Side-chain changes in an antibody Fv against UPF0235 protein KN64_06720

The target, from Sulfurovaceae, had this sequence: MFYSIEQENVTIFIKTQPMASKNEWCGCYGASAIKVRVSAPAVEGSANKELIVFIAKSFKVPKSSVMIESGKSSKLKKVTFPLSEKFQAFVKEMNNGECV

The starting Fv had these variable domains: VH: EVQLQESGPSLVKPSQTLSLTCSVTGDSVSLGVWSWIRKFPGNKLEYMGYINNSGKTYYHPSLKSRISITRDTSKNQYYLQLNSVTTEDTATYYCASALRLVWGAGTTVTVSS VL: DIVLTQSPATLSVTPGDSVSLSCRASQSVRSKLHWYQQKSHESPRLLIKYADELLSGIPSRFSGSGSGTDFTLSINSVETEDFGMYFCQQAYGDPSTFGGGTKLEIK

Backbone model:
């Protein structure tokens, strides 16, 4: 499972793939992460900023509420943001967040 | 839209188990996060715990030995069970949706012999 | 547990006054703080979520500000319907916690 929900917060584990032509959700990376293509250079600050914007837009949450909690210098990141209806719909379409 | 309604006894004797039901309409208990909160005499609020979309629970550390939160998705209900109650458990009990940030009307439970 | 300290405990005002209610956290809760109003014999009513997001249907005289440890609920030109209890809640740490409340009462 690539996510957990605690109280009002989502924690998601993301494997980033920078240098992509567009931002997109690509499905599971291993058993416990989701792969995301990021339209930004493979430079820590650039890819992280683009990832935050993409998550905020995808789940309709404020950009300031999206936090990279760990892995800022890694392609495997722990990210948090508020629970939203858009996220609930996204997870449902992604096999309820189960990685197989 | 989403509505939550608590039901259960208004009086429970010390050492017994308090059992409450939250009936939910307008949303599915299989989605989001569903909480129990209580308000003591004197207006102090305590977050008791929750059950999330996967059925995993979190309990306040001071209650962990005697609290249980469960659900029945076929009835669209979730439940509070609080064992070994004392007079200090006298409170108004609320169920709440953490996704919608909406509370039920509350039910007052008195623990008295 | 993250302690939320609300001040003042009681605020006596005349309708038309503008007021500010304080909520201070013992450690950063970022912006994950909510403000509720509770009138006698009613359930809490959410006014503001995530520090500054005014809920639909709440009068624009209510506003919220702050982040980290210091938060403010402001009421511009208090109306008679605004008297009651106000609580803050943090949703950052587990367990979630509430402030002790501020009673807004008529002078």
């Amino acid at each position: 499972m690539f996510y957990s929900i605690e109280q009002e917060n989502v924690t998601i584990f993301i494997k980033t793939q920078p240098m992509a032509s567009k931002n997109e959700w690509c499905g599971c990376y291993g058993a416990s992460a989701i792969k995301v293509r990021v339209s930004a250079p493979a430079v820590e600050g650039s890819a992280n900023k683009e990832l935050i914007v993409f998550i905020a837009k995808s789940f309709k949450v404020p950009k300031s509420s999206v936090m990279i909690e760990s892995g800022k210098s890694s392609k495997l990141k722990k990210v948090t943001f508020p629970l939203s209806e858009k996220f609930q719909a996204f997870v449902k379409e992604m096999n309820n967040g189960e990685c197989v | 839209e989403v509505q939550l309604q608590e039901s259960g006894p208004s009086l429970v004797k010390p050492s017994q188990t308090l059992s409450l039901t939250c009936s939910v309409t307008g949303d599915s208990v299989s989605l989001g996060v569903w909480s129990w909160i209580r308000k003591f005499p004197g207006n102090k609020l305590e977050y008791m715990g929750y059950i999330n979309n996967s059925g995993k629970t979190y309990y306040h550390p001071s209650l962990k030995s005697r609290i249980s939160i469960t659900r029945d998705t076929s009835k669209n209900q979730y439940y509070l069970q609080l064992n070994s109650v004392t007079t200090e458990d006298t409170a108004t009990y609320y169920c709440a949706s953490a996704l919608r940030l909406v509370w039920g009307a509350g039910t007052t439970v008195t623990v008295s012999s | 547990d993250i302690v939320l300290t609300q001040s003042p405990a009681t605020l006596s005002v005349t309708p038309g006054d503008s007021v500010s209610l304080s909520c201070r956290a013992s450690q950063s809760v970022r912006s994950k703080l909510h403000w509720y109003q509770q009138k006698s014999h009613e359930s809490p009513r959410l006014l503001i979520k995530y520090a500054d997001e005014l809920l639909s249907g709440i009068p624009s005289r209510f506003s919220g500000s702050g982040s980290g440890t210091d938060f403010t609920l402001s009421i511009n030109s208090v109306e008679t319907e605004d008297f009651g209890m106000y609580f803050c809640q943090q949703a950052y740490g587990d367990p979630s916690t509430f402030g002790g409340g501020t009673k807004l009462e008529i002078k």

Antibody residues are marked HC (heavy chain) or LC (light chain) and numbered sequentially along each chain; unmarked residues belong to the target. All structures, gains, losses and neutral effects here were computed, not measured.

The site centred on the target's N-terminal stretch from Y3 to N9 and the neighbouring segment from P82 to E85. CDR-H2 lay along the former, CDR-H3 reached the latter, and the light chain gathered around Q7, E8 and N9. Each variant was compared with the reference, the best design up to that point.

Introduced into the starting design, LC A91V produced a predicted gain in binding. The CDR-L3 alanine had rested against E8, with a backbone hydrogen bond to N9. Valine kept both and also reached Q7, so its extra methyl groups probably filled spare room. This variant became the reference.

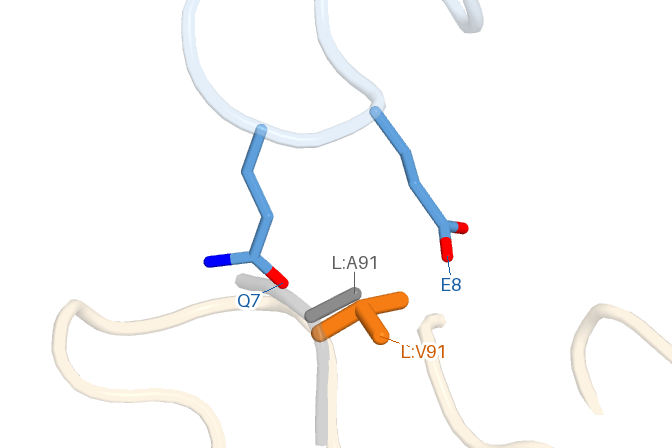
LC A91V beside Q7 and E8, with the old side chain in gray, the new one in orange and target residues in blue. Only one of the repeated predictions is pictured each time, with dashes for its possible hydrogen bonds; the description keeps to bonds found in a majority of the models.

With HC V33L, in CDR-H1, modelled binding deteriorated. Leucine added E6 to the valine's contacts with I5 and Q7, and HC L31 and HC N53 gained packing. However, HC L101 left E8, LC K32 stopped packing against N9, and LC R30 lost its salt bridge to E69. These losses may have outweighed the gains, and valine stayed.

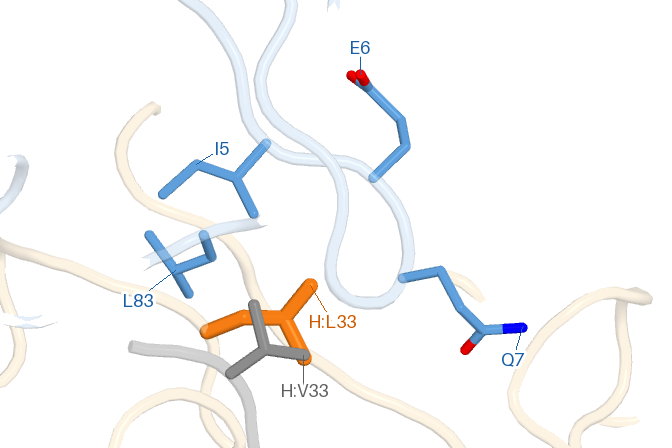
HC V33L with I5, E6, Q7 and L83.

After HC L31F, the antibody was predicted to bind about as before. This CDR-H1 leucine had only grazed Q88, whereas phenylalanine lay against Y3, I5, L83, F87, Q88 and V91. The loss of the hydrogen bond from HC Y50 to the Q7 backbone may have offset that largely hydrophobic contact. The change was not kept.

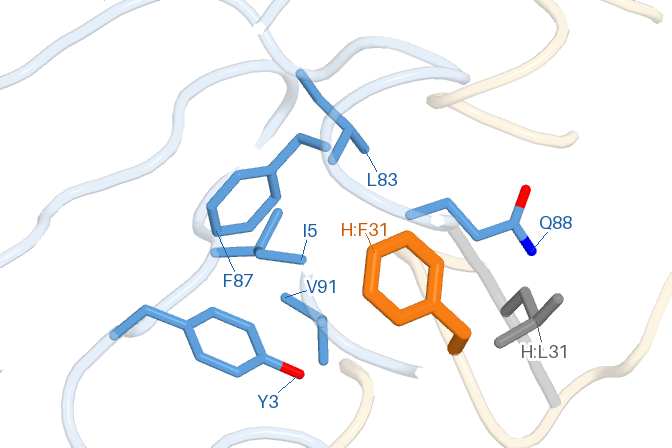
HC L31F with Y3, I5, L83, F87, Q88 and V91.

Carrying HC G32F, also in CDR-H1, the antibody was a stronger predicted binder. Glycine had scarcely reached L83 and Q88. Phenylalanine packed against Y3, I5 and the helix residues Q88, V91 and K92, while its backbone hydrogen-bonded to Y3. The pose shifted, bringing HC N53 against M1 and Y3 and costing HC R100 its packing on E85. Covering nonpolar surface with a ring plausibly drove the gain, though the shift may have contributed. This became the reference.

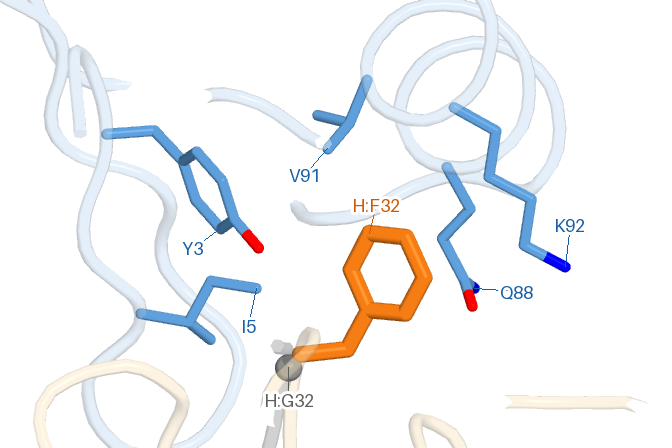
HC G32F with Y3, I5, Q88, V91 and K92, the old binder laid onto the new pose.

HC D27S produced no net change in computed binding. In the reference, this CDR-H1 aspartate formed a salt bridge with K92. Serine hardly touched the lysine, but the HC G26 backbone hydrogen-bonded to it instead, perhaps compensating. Aspartate was retained.

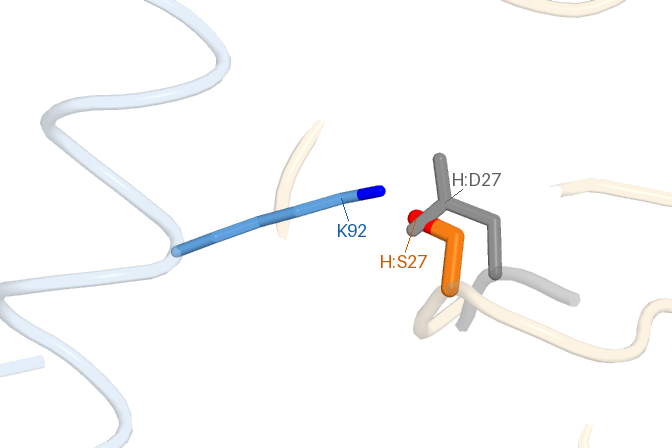
HC D27S near K92.

With HC L31N, predicted binding held steady. The leucine, now only brushing M1, Y3 and K92, gave way to an asparagine that touched and hydrogen-bonded to N96, while HC N53 lost contact with M1. Exposed polar groups already bond with water, which may explain why the new bond brought no advantage. Leucine stayed.

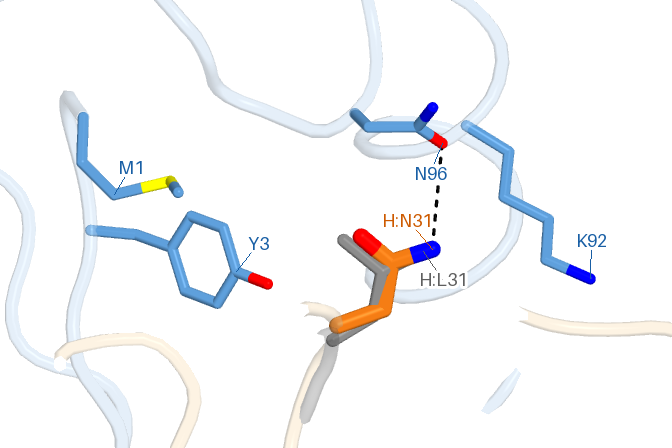
HC L31N with M1, Y3, K92 and N96.

After LC L55R, in CDR-L2, the antibody was expected to bind much more loosely. Leucine had only skimmed E85, and arginine found no lasting partner despite that nearby acid. HC L31 gained contacts, but HC Y50 lost its bond to the Q7 backbone, HC L99 left E8 and HC F32 left I5. The cost may have been indirect, as the local contacts did not explain it. The change was dropped.

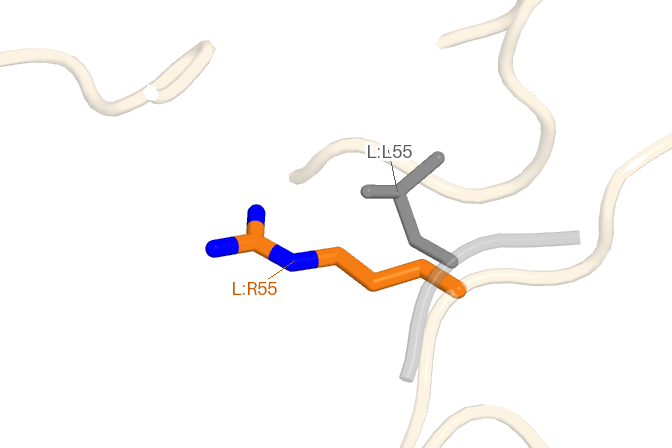
LC L55R, with the old binder laid onto the new pose and no target residue close enough to draw.

Carrying HC R100G, in CDR-H3, the antibody was predicted to bind more strongly. Arginine had formed a salt bridge with E8 in the reference, whereas glycine made no persistent contact. HC F32 left I5, but HC L31 gained a backbone hydrogen bond to Y3 and packing against N95 and V100. Similar HC L31 contacts had appeared in variants that did not improve, so they were an incomplete explanation. Removing a bulky charged side chain may have let the loop settle more easily. This became the reference.

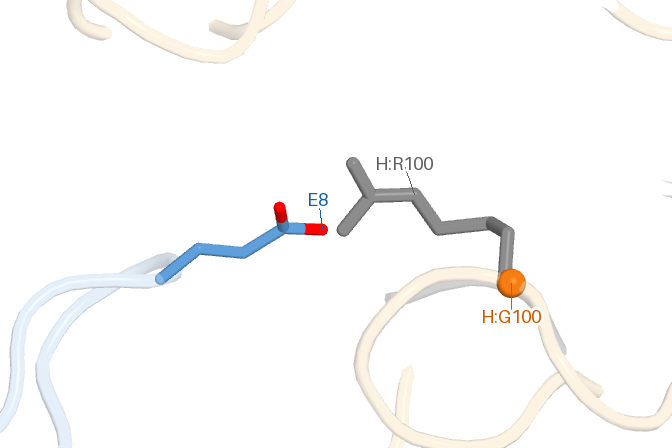
HC R100G near E8.

HC N53T, in CDR-H2, produced a large predicted loss. Asparagine had packed against M1 and Y3 and hydrogen-bonded to the backbone at both Y3 and I5. Threonine engaged only I5, and the backbone bonds made by HC Y50 and HC N52 disappeared, as did a salt bridge between LC K49 and E85. An amide can donate and accept hydrogen bonds, and the shorter, branched threonine apparently could not span the strand in the same way. Asparagine stayed.

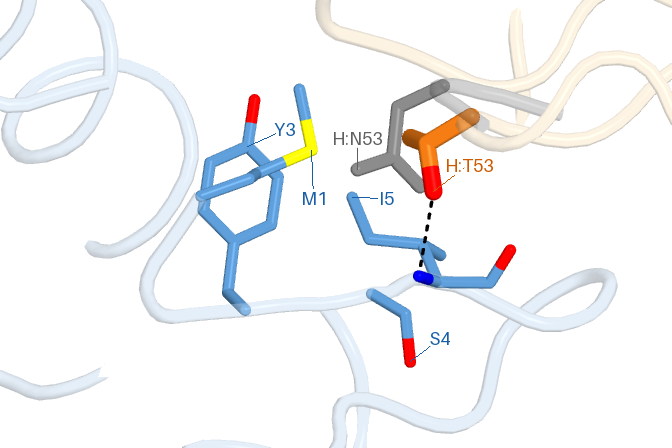
HC N53T with M1, Y3, S4 and I5.

With HC F32R, modelled binding deteriorated sharply. Of the ring's contacts with Q88, V91 and K92, arginine kept only Q88, and the salt bridge from HC D27 to K92 was lost too. A positive charge was probably ill suited to a spot beside a valine and a lysine. Phenylalanine was retained.

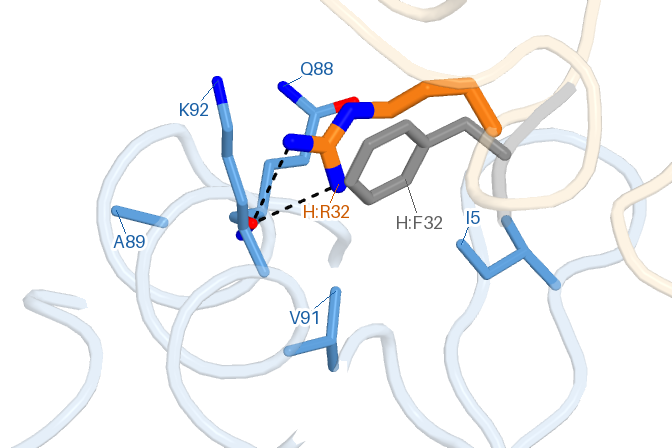
HC F32R with I5, Q88, A89, V91 and K92.

After HC S30A, the antibody was expected to bind much as before. The CDR-H1 serine had been marginally in touch with M1 and Y3, and alanine with M1 alone, so the hydroxyl seemed to contribute little. The reference was unchanged.

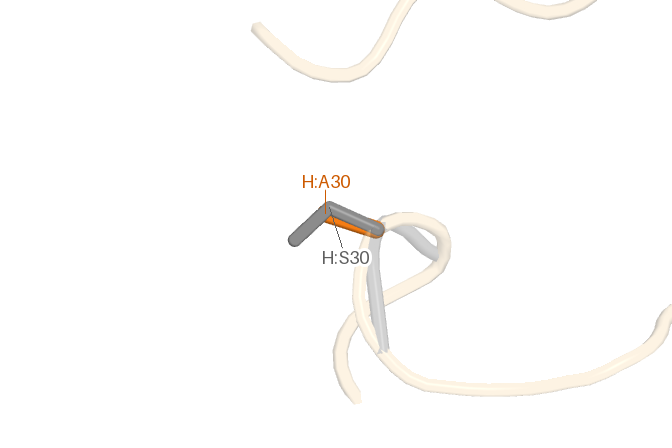
HC S30A, with no target residue close enough to draw.

Carrying HC A98W, in CDR-H3, the antibody was a far weaker predicted binder. Alanine had just reached L83 and Q88. Tryptophan covered L83, S84, E85 and Q88 and hydrogen-bonded to Q88, but HC L99 lost its hold on L83 and S84, and HC L101 on E85. The large ring seemingly displaced well-placed neighbours, and it was not kept.

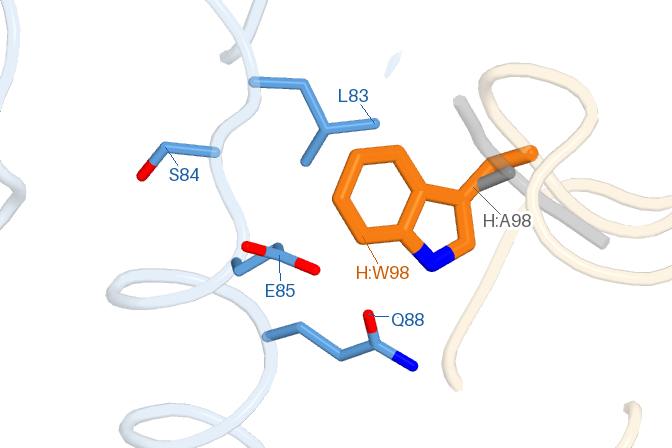
HC A98W with L83, S84, E85 and Q88.

HC N52L, in CDR-H2, produced a large loss in computed binding. Asparagine had hydrogen-bonded to the I5 backbone. Leucine, similar in size but nonpolar, could not, and only grazed I5 and E6. HC Y50 also lost its packing on E6 and Q7 and its backbone bond, suggesting that the amide helped hold the loop against the strand. Asparagine stayed.

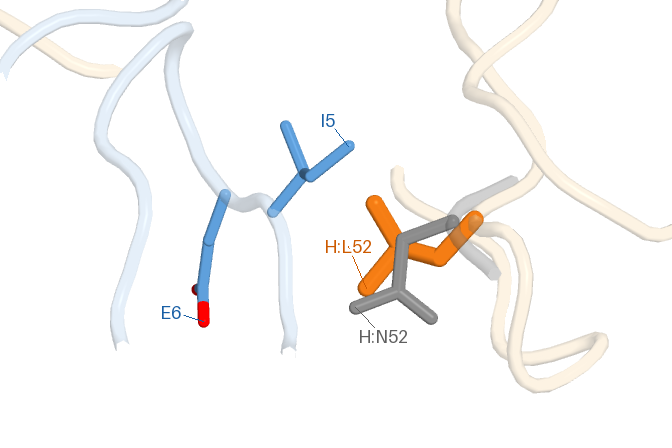
HC N52L near I5 and E6.

With HC S54Q, predicted binding held steady. This CDR-H2 serine had no consistent target contact. The longer glutamine reached S4, but that peripheral touch evidently added little, and it was not carried forward.

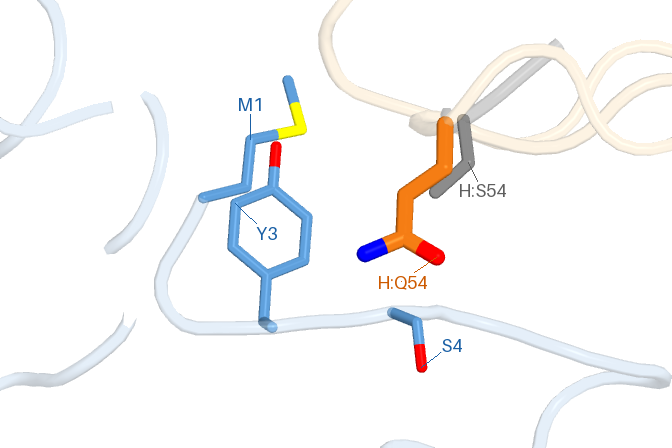
HC S54Q with M1, Y3 and S4.

After HC V33M, the antibody was predicted to bind about as tightly as the reference. Valine now touched only I5, while flexible methionine extended to Q7 and E8. Around E8, LC H34 lost packing, LC Y50 moved its hydrogen bond from the side chain to the backbone, and HC L99 gained a backbone bond. The exchange appeared to balance out, and valine remained.

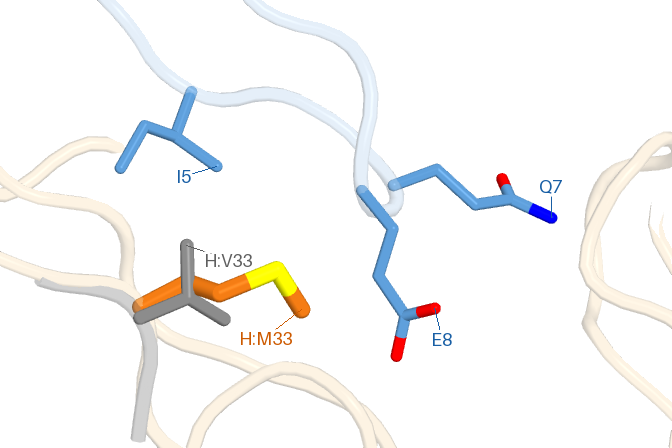
HC V33M with I5, Q7 and E8.

Carrying LC S96Q, in CDR-L3, the antibody was no different in expected binding. Glutamine packed against Q7, which serine had scarcely met, and the LC V91 backbone gained a hydrogen bond to it. These contacts brought no evident benefit, and serine was kept.

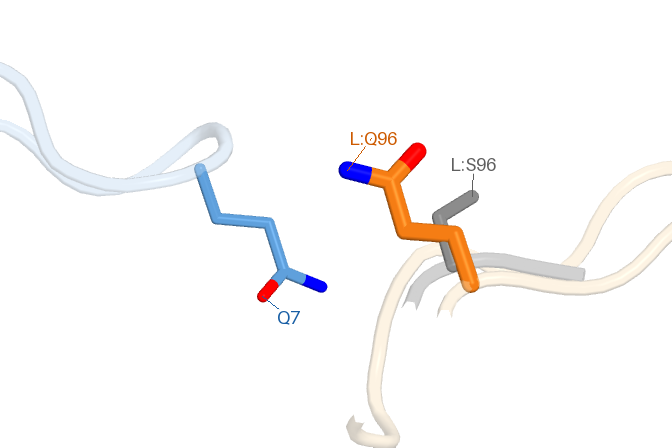
LC S96Q beside Q7.

The best design combined LC A91V, HC G32F and HC R100G. Its modelled interface was confident, and it was predicted to bind far better than the starting Fv.

Its sequences were: VH: EVQLQESGPSLVKPSQTLSLTCSVTGDSVSLFVWSWIRKFPGNKLEYMGYINNSGKTYYHPSLKSRISITRDTSKNQYYLQLNSVTTEDTATYYCASALGLVWGAGTTVTVSS VL: DIVLTQSPATLSVTPGDSVSLSCRASQSVRSKLHWYQQKSHESPRLLIKYADELLSGIPSRFSGSGSGTDFTLSINSVETEDFGMYFCQQVYGDPSTFGGGTKLEIK

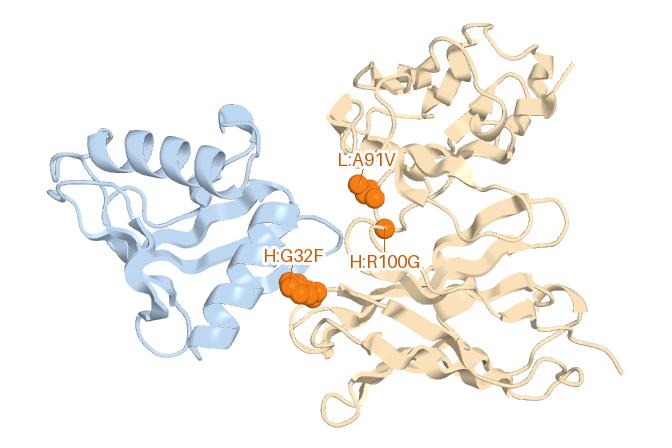
The whole final complex, with the target in pale blue, the binder in pale orange and side chains that differ from the start as orange spheres.

Overall, the predictions favored a binder that met the target's N-terminal strand with polar side chains and its helix with nonpolar ones. The asparagines HC N52 and HC N53 bonded to the backbone from Y3 to I5, with HC Y50 continuing along E6 and Q7. An aromatic ring at HC 32 suited Q88, V91 and K92. Compact valines served at HC 33, against I5, and at LC 91, against E8, while LC H34 and LC Y50 supplied hydrogen bonds to E8. In CDR-H3, the favored arrangement had small residues at HC 98 and HC 100, with HC L99 and HC L101 covering L83 to E85.

The predictions argued against replacing either asparagine, putting arginine at HC 32 or LC 55, placing leucine at HC 33, or crowding HC 98. Salt bridges from HC D27 and HC R100 appeared dispensable, and extra contacts at HC 31, HC 54 and LC 96 brought no computed gain. A new contact was best judged together with what its neighbours lost.